Q: The target is Ribonuclease P/MRP protein subunit POP5 from Saccharomyces cerevisiae: MVRLKSRYILFEIIFPPTDTNVEESVSKADILLSHHRASPADVSIKSILQEIRRSLSLNLGDYGSAKCNSLLQLKYFSNKTSTGIIRCHREDCDLVIMALMLMSKIGDVDGLIVNPVKVSGTIKKIEQFAMRRNSKILNIIKCSQSSHLSDNDFIINDFKKIGRENENENEDD

The starting minibinder is: SKMAMVRELVDLMMELMELLHEDDAAYDDDDVSDDEKEEIASENIALNYEVARRPKIVQKDPEMLPEFTKLLIERLKNQ

Here is the predicted structure of the unmutated complex.
């Protein structure tokens, strides 16, 4: 029996201002990180998956539509950091990356950008990266929204849950 | 021209995808520091931002969207 390998895609949702110029004197990466915001409740695991499938069908024709029912799991999503992790088949990974880049709305929330940040064949590597990045994002959000999002235990517990689930699913690697 | 816009968008999206796979390889390299790994990933974000607003222009044009879909699928299959 041929084992099917998985890929994990870390993505984030960015809510840019409508009129910003991103070519300022500070590095582009630092400027783009400042556009991170918590996402509304309409942005959910269900609505994200629906929009990924819509993006596949709309932008990639019959080829994308044929992939809509393939393995596509949203393993993690946090509204506080607007970050998530998708699991998909290795052969579908590039197609899913393209579908993410082409999204501009989720549910009733329009004008957003979905940015694929990291791709990995192992969930532990993507969890390690995501934990560091989510801490950075939470600090940016806290500074910009005057809210207290400083629970590092929340971030750690979220990724501990993902790790236990993926250990049960890593048998095909 | 319209077709030049389509080709440029596809080229930028393919470049971002290649950088994501390159970033995965760099993450496995023990000689690459955590700060360098974060900087590589941040450059991928900057490129995605440059790409992200262009699809609306292509998606709204009934001549560009089919050619974009065709070209993107062709490029994905020829990797």
């Amino acid at each position: 029996m041929v084992r099917l390998k998985s890929r994990y895609i870390l993505f984030e949702i960015i809510f840019p201002p409508t009129d910003t110029n991103v070519e300022e004197s500070v590095s582009k990466a630092d400027i783009l990180l400042s556009h991170h915001r918590a996402s509304p409740a309409d942005v959910s695991i269900k609505s994200i998956l629906q929009e990924i499938r819509r993006s596949l069908s709309l932008n990639l024709g019959d080829y994308g539509s044929a992939k809509c029912n393939s393995l596509l799991q949203l393993k993690y999503f946090s509204n506080k950091t607007s970050t998530g992790i998708i699991r998909c088949h290795r052969e579908d990974c590039d197609l899913v990356i393209m579908a993410l880049m082409l999204m501009s709305k989720i549910g009733d929330v329009d004008g957003l950008i979905v940015n694929p940040v990291k791709v990995s064949g192992t969930i532990k590597k993507i969890e390690q990266f995501a934990m560091r990045r989510n801490s950075k994002i939470l600090n940016i959000i806290k500074c910009s929204q005057s809210s207290h999002l400083s629970d590092n235990d929340f971030i750690i517990n979220d990724f501990k849950k993902i790790g236990r689930e993926n250990e049960n699913e890593n048998e095909d690697d | 021209s319209k077709m030049a816009m389509v080709r440029e968008l596809v080229d930028l999206m393919m470049e971002l995808m290649e950088l994501l796979h390159e970033d995965d390889a760099a993450y496995d390299d023990d000689d690459v520091s955590d700060d360098e790994k974060e900087e590589i990933a941040s450059e991928n974000i900057a490129l995605n931002y440059e790409v992200a607003r262009r699809p609306k222009i292509v998606q709204k044009d009934p001549e560009m969207l089919p050619e974009f879909t065709k070209l993107l699928i062709e490029r994905l299959k020829n990797q």

A: Every structure and binding outcome here comes from computation rather than experiment.

Q: What does Y27T, in the binder's first helix, do?

A: The mutant is about as likely to bind as the start, by the model. Tyrosine lies against target K118, K125 and F129 and hydrogen-bonds to Q128. The smaller threonine still reaches target F129 and hydrogen-bonds to K118, which may offset the missing ring. The start remains the running best.

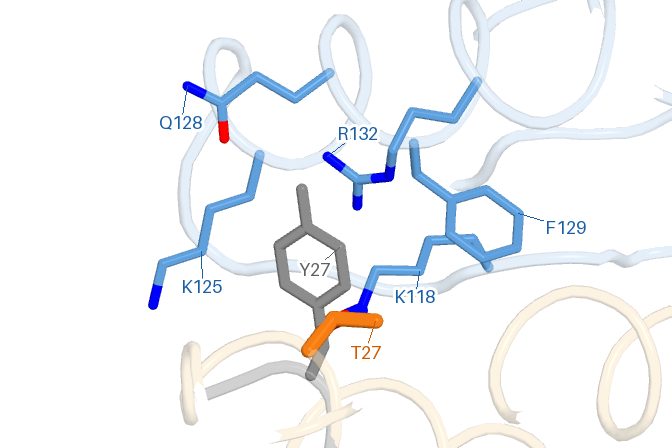
Y27T is shown with the old side chain gray, the new one orange, and target K118, K125, Q128, F129 and R132 blue. Each close-up shows one of several predicted models, with close polar atoms joined by dashes; the description keeps to bonds found in a majority of the models.

Q: And Y27N at the same position?

A: Predicted binding is again about level, and the mutation is not kept. Asparagine has no lasting target contact, but the binder shifts, and its E22 and D29 form salt bridges with target K118 and K125. The tyrosine seems dispensable here.

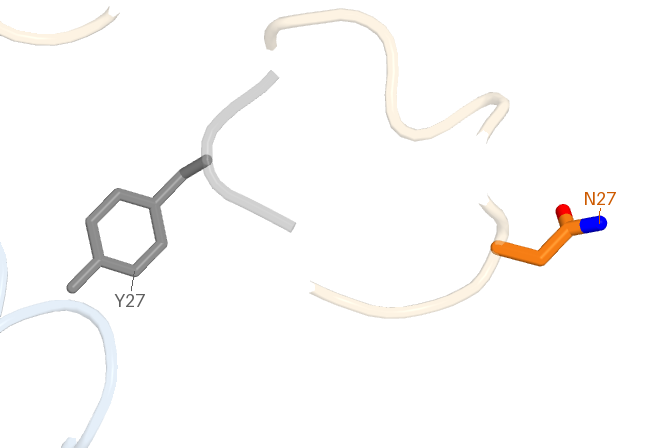
Y27N is shown with the old binder laid onto the new pose and no target residue near enough to draw.

Q: What about M13A with L20F, both in the first helix?

A: This mutant is expected to be a weaker binder, so the start stays. Binder M13 covers target M98, M101 and L102, whereas alanine reaches only M98. Phenylalanine keeps leucine's contacts with target I97, P116, V117 and V119 and adds K118. Lost hydrophobic coverage could explain the drop, though this pair alone cannot show it.

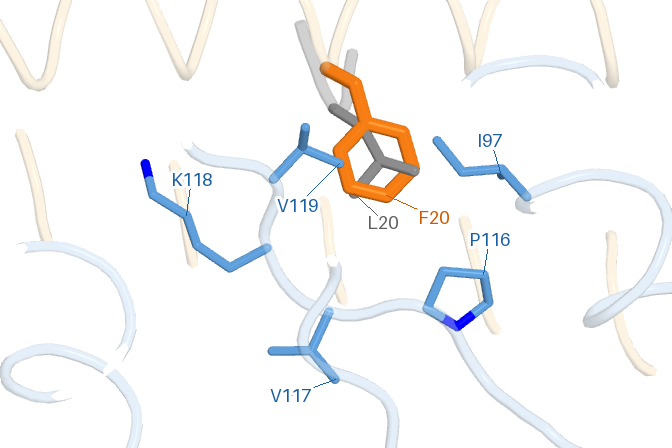
L20F is shown with target I97, P116, V117, K118 and V119.

Q: How do Y27W, D34I, Y49L and F68M fare, spread over all three helices?

A: By the model, binding is about as likely as before, and none is kept. Tryptophan retains the hydrogen bond to target Q128, and the backbone of binder I34 bonds to target R132. Binder position 49 trades target L32 and I113 for V26 and I31, while M68 keeps target L102 and adds N59. The contacts rearrange without a clear net gain.

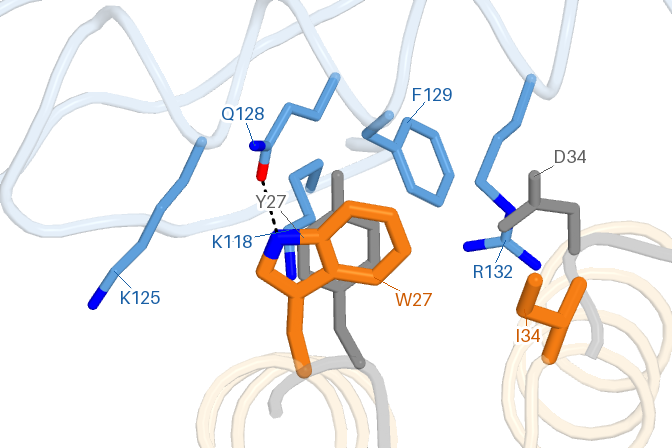
Y27W and D34I are shown with target K118, K125, Q128, F129 and R132.

Q: What does L20F do alone?

A: It is expected to make a stronger binder, and this mutant becomes the running best. The larger ring spans target I97 and the strand from P116 to V119, plausibly filling that largely hydrophobic surface better. Binder D24 and D28 gain salt bridges with target K118, although binder D23 loses its own. The comparison also points to M13A as the liability in the earlier pair.

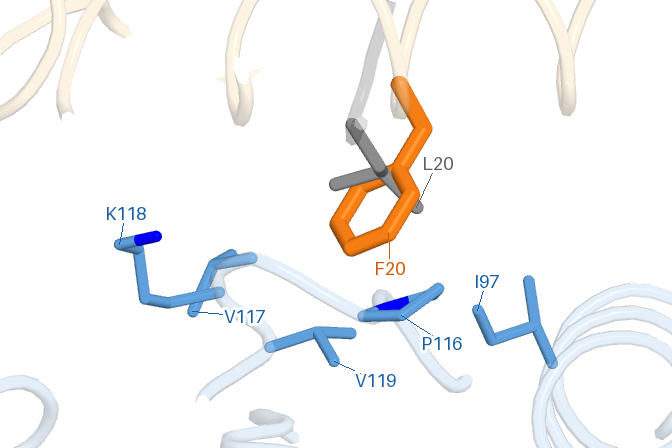
L20F appears beside target I97 and P116 through V119.

Q: What happens with D28F in the first helix, V51W in the second, and F68Y and T69L in the third?

A: The mutant is less likely to bind, by the model, and is set aside. It sits in a different pose, with binder F28 against target K136, I137 and I140, and binder W51 against target M101, L102 and I113. Position 28 loses its salt bridge, and positions 68 and 69 let go of the target around N59. The new hydrophobic contacts apparently do not repay those losses.

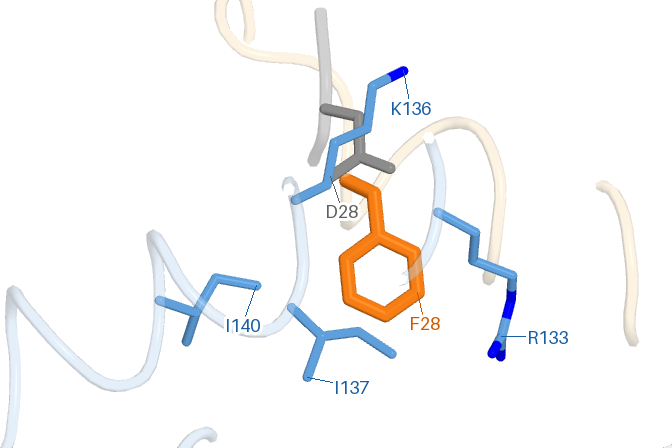
D28F is shown with target R133, K136, I137 and I140, the old binder laid onto the new pose.

Q: And M17L in the first helix with E38M in the second?

A: A weaker binder is expected, so the running best holds. Leucine keeps target D94 and M98 and adds I97. Binder E38 only grazes target K136, while methionine lies along R133, K136 and I137. These added contacts do not explain the decline.

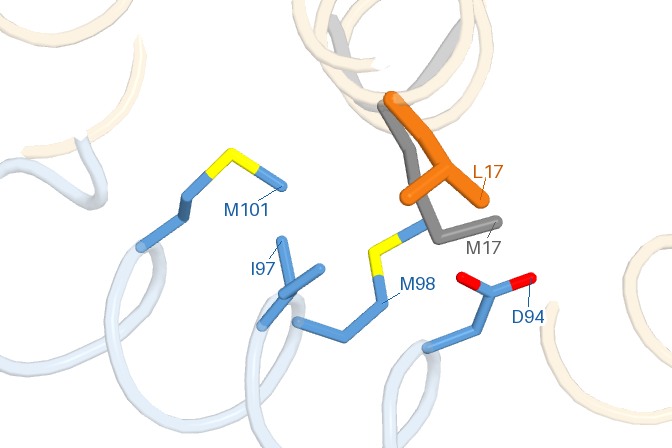
M17L is shown with target D94, I97, M98 and M101.

Q: What comes of F20E, D24Y, Y49V and T69E?

A: This mutant is far less likely to bind, by the model, and is dropped. It cannot be placed reliably on the target, so its contacts are unknown. F20E puts a charge where the ring meets target I97 and V117, and D24Y removes an acid paired with target K118. Either could hurt, as could the changes facing target I113 and N59.

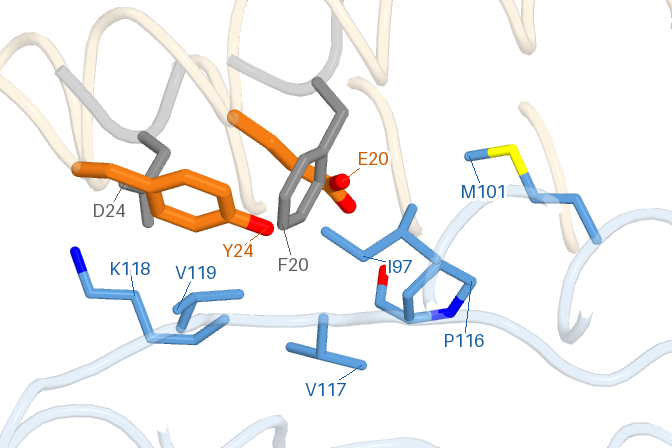
F20E and D24Y are shown with target I97, M101 and P116 through V119.

Q: How about S42E, in the second helix?

A: Expected binding hardly moves, and serine stays. It rests against target K136, with which glutamate forms a salt bridge. Other salt bridges come and go, including a lost one between binder D34 and target R132, so the charged contacts may simply be redistributed.

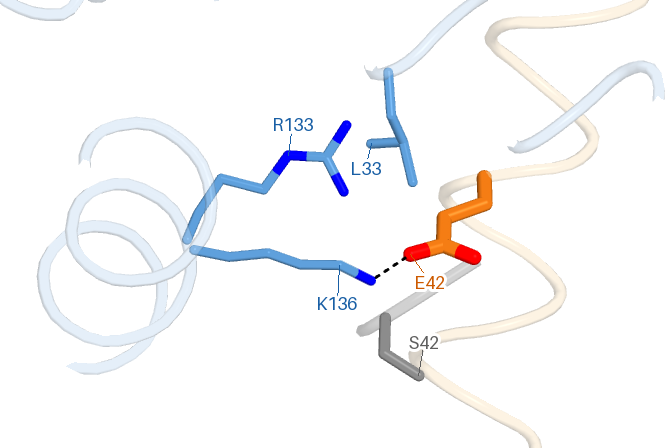
S42E is shown with target L33, R133 and K136, the old binder laid onto the new pose.

Q: What of Y27D, S42L, E63D and T69Q together?

A: They are expected to give a weaker binder and are not carried forward. Binder D27 pairs with target K118 but gives up F129 and R132. Binder L42 meets target L32 instead of K136, and the binder's loop position 63 stays out of contact. Binder Q69 bonds to the backbone of target L58 rather than N59. Binder F20 and D24 also lose interactions with target K118, which may matter, but no single mutation can be blamed.

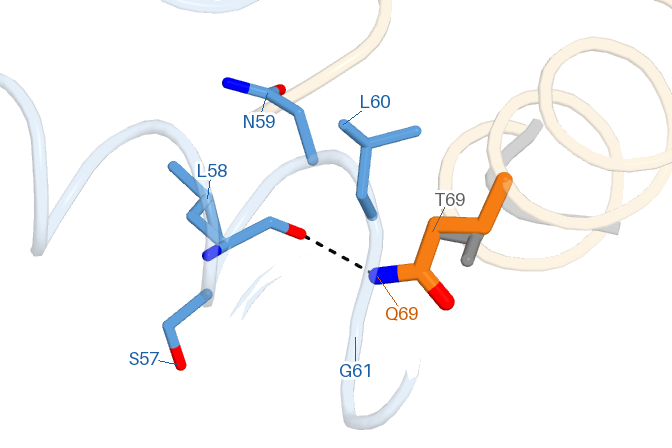
T69Q is shown with target S57, L58, N59, L60 and G61.

Q: Suppose M17L is paired with E39R, in the second helix?

A: Binding becomes less likely, by the model, and the running best is unchanged. Leucine again adds target I97, while neither residue at binder position 39 holds a target contact. Binder K37 now sits near target K136, a possible repulsion, and binder D24 loses its bond to the backbone of target V119. Which mutation is responsible is unclear.

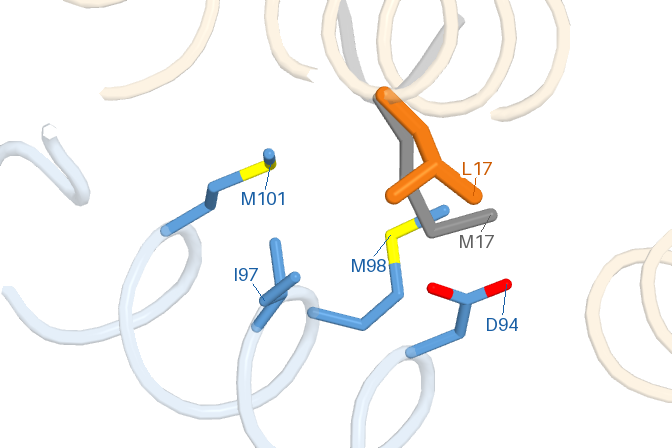
M17L appears among target D94, I97, M98 and M101.

Q: What do I40V, A41W and I45H in the second helix do with L72Y in the third?

A: The mutant is expected to be a much weaker binder and is discarded. Binder position 40 stays off the target, W41 trades target F129 for K136, and H45 bonds to target R133. Binder Y72 leaves target L60 and bonds to the backbone of target D94. The pose shifts, and binder M13, L16 and M17 lose target L102, M101 and M98, respectively. Added bulk may be prying the hydrophobic centre apart.

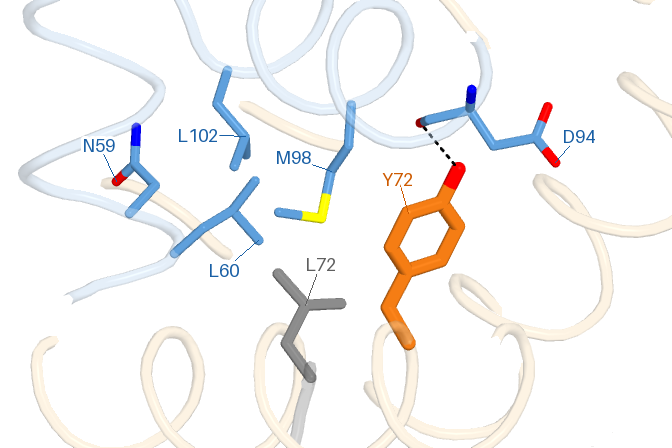
L72Y is shown with target N59, L60, D94, M98 and L102.

Q: And Y27N, E38M, N44A and L65N?

A: By the model, this mutant is far less likely to bind, so none is kept. No trustworthy pose emerges. Beforehand, binder Y27 touches target K118, F129 and R132, binder L65 in the third helix touches target L58, and positions 38 and 44 make only glancing contact. Replacing the leucine with a polar residue may be costly, but its effect is not isolated.

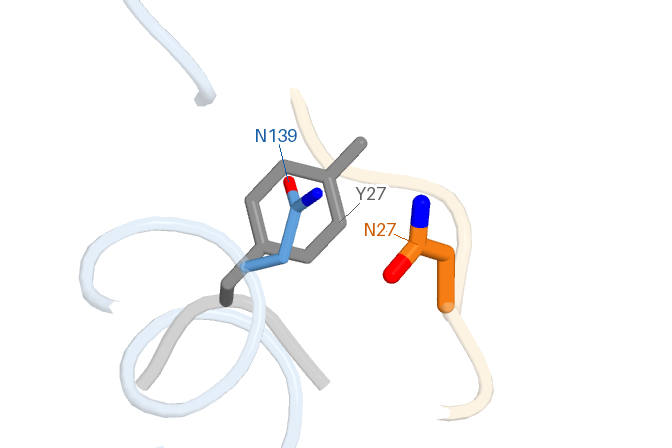
Y27N is shown with target N139, the old binder laid onto the new pose.

Q: What about M13A, N44V, Y49I and I73V?

A: This mutant is expected to be a stronger binder and becomes the running best. Binder A13 again reaches only target M98, and V44 brushes target N115 instead of L32. Binder I49 retains target P16 and I113, and V73 retains target L60 and Y63. Elsewhere, binder N48 gains a bond to the backbone of target V114, and binder L76 meets target M98. Smaller side chains may let the helices settle better, but the gain belongs to the group, especially as M13A is unfavorable without these companions.

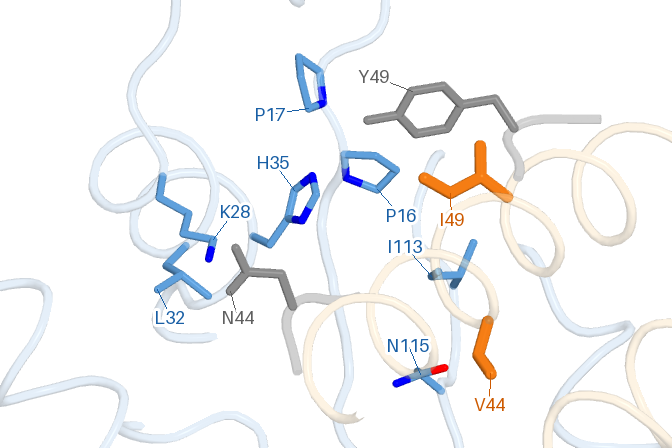
Y49I and N44V are shown with target P16, P17, K28, L32, H35, I113 and N115.

Q: How does M17L do alongside T69Q?

A: The pair makes binding slightly more likely, by the model, and both join the running best. Leucine keeps methionine's contacts with target D94, I97 and M98. Glutamine keeps threonine's bond to the backbone of target L58, loses that to N59 and reaches G61. Both mutations also occur in mutants predicted to be weaker, so their value may depend on context.

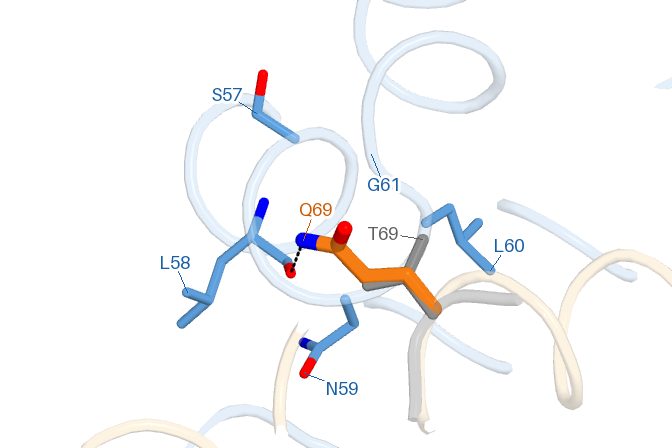
T69Q appears beside target S57 through G61.

Q: What follows from H21K, A25K and Y27N in the first helix, plus A52V in the second?

A: The mutant is expected to bind about equally well, and the running best stays. Binder K21 turns a hydrogen bond with target D94 into a salt bridge, while K25 finds no partner. Binder N27 keeps target K118 and F129 but loses the bond to R132. Valine extends alanine's contact with target I113 to L102, M103 and S104, yet the set brings no clear benefit.

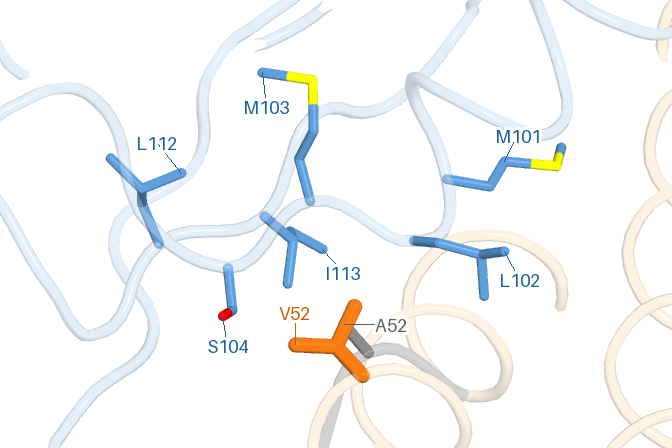
A52V is shown with target M101, L102, M103, S104, L112 and I113.

Q: And L16V, H21W, Y27Q and I45V?

A: A much weaker binder is expected, and the set is dropped. Binder V16 still touches target M101, and V45 moves from target I14 to I31 and N115. Tryptophan loses the hydrogen bond to target D94, and glutamine gives up target K118, F129 and R132. Binder F20 also loses target M101, K118 and V119, suggesting that the first helix is partly unseated.

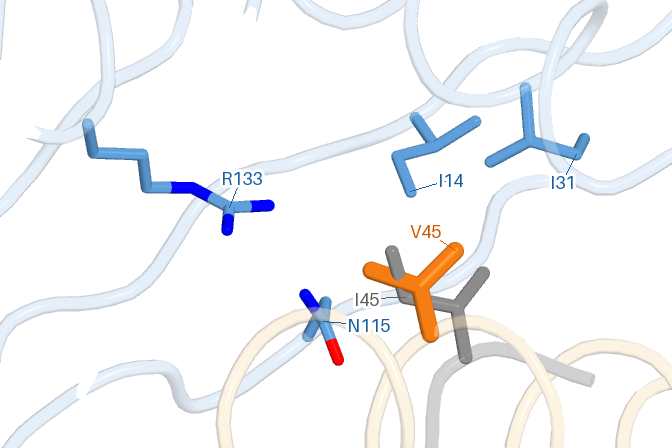
I45V is shown with target I14, I31, N115 and R133.

Q: What does D23Q, in the first helix, do with E38M?

A: By the model, this mutant is slightly more likely to bind, and it becomes the running best. Aspartate only skims target V117, whereas glutamine, longer and able to donate hydrogen bonds, engages the backbone of P116 and V117. Methionine gives up a salt bridge with target K28 to lie against L32, and binder E39 takes over that bridge. Either mutation could supply the small gain.

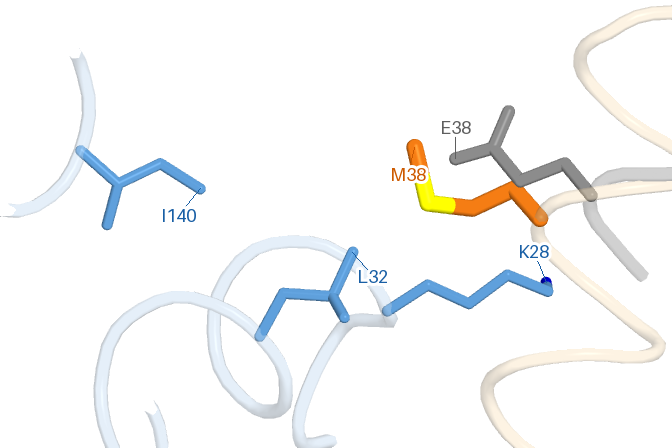
E38M is shown with target K28, L32 and I140.

Q: How do M5R, E39R, K56R and V73T fare?

A: Predicted binding is essentially unchanged, so none is adopted. Binder position 5 stays off the target, and R39 loses the bridge to target K28, while R56 in the binder's loop gains one with target D110. Threonine keeps target Y63 but loses L60. The gains and losses may cancel.

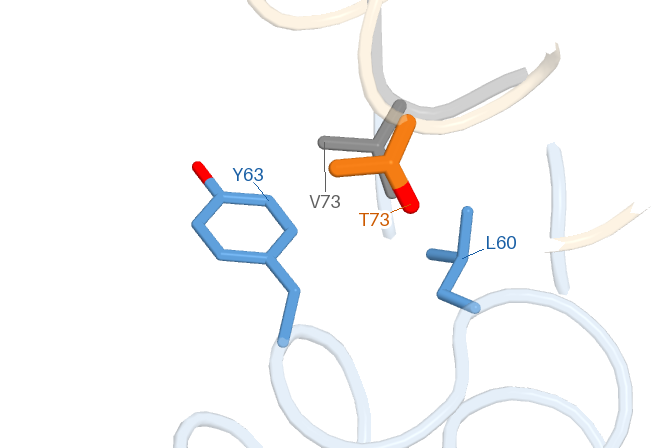
V73T is shown with target L60 and Y63.

Q: Which design is best overall?

A: It carries M13A, M17L, L20F, D23Q, E38M, N44V, Y49I, T69Q and I73V. It is expected to be a much stronger binder than the start, and its interface is predicted with confidence.

Its sequence is: SKMAMVRELVDLAMELLELFHEQDAAYDDDDVSDDEKMEIASEVIALNIEVARRPKIVQKDPEMLPEFQKLLVERLKNQ

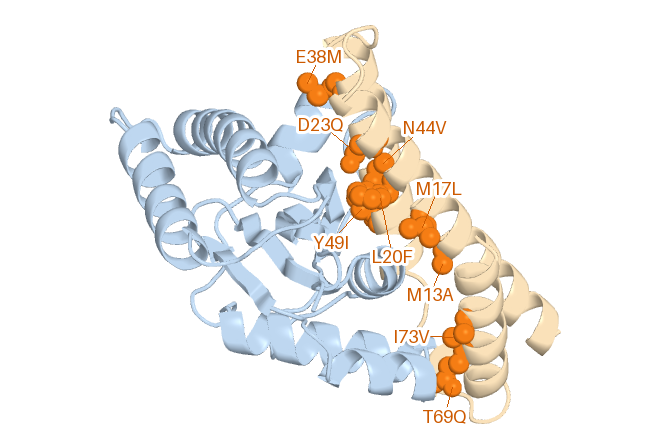
The whole final complex is shown with the target pale blue, the binder pale orange and the side chains that differ from the start as orange spheres.

Q: What does this target want from a binder?

A: The predictions favor a hydrophobic centre, with binder L16, L17 and F20 covering target I97, M98, M101 and the strand from P116 to V119. Phenylalanine at position 20 has the clearest support, since it helps on its own. Aliphatic side chains flank it, with binder I49 on target P16 and I113, and binder L65, L72, V73 and L76 across target L58, L60, Y63 and M98.

Around that centre, the favored design uses amides at binder positions 23, 48 and 69 to hydrogen-bond to the target's backbone. It has a polar partner for target D94 at position 21, and acids at 24 and 28 for target K118. Binder position 27 tolerates smaller polar residues, and an extra salt bridge at 42 brings little.

The predictions disfavor combinations that put a charge at binder position 20, add bulky rings at 21, 41 or 72, or strip the third helix of its contacts around target L58 and N59. Those warnings come from grouped mutations, so they are less certain for any single position.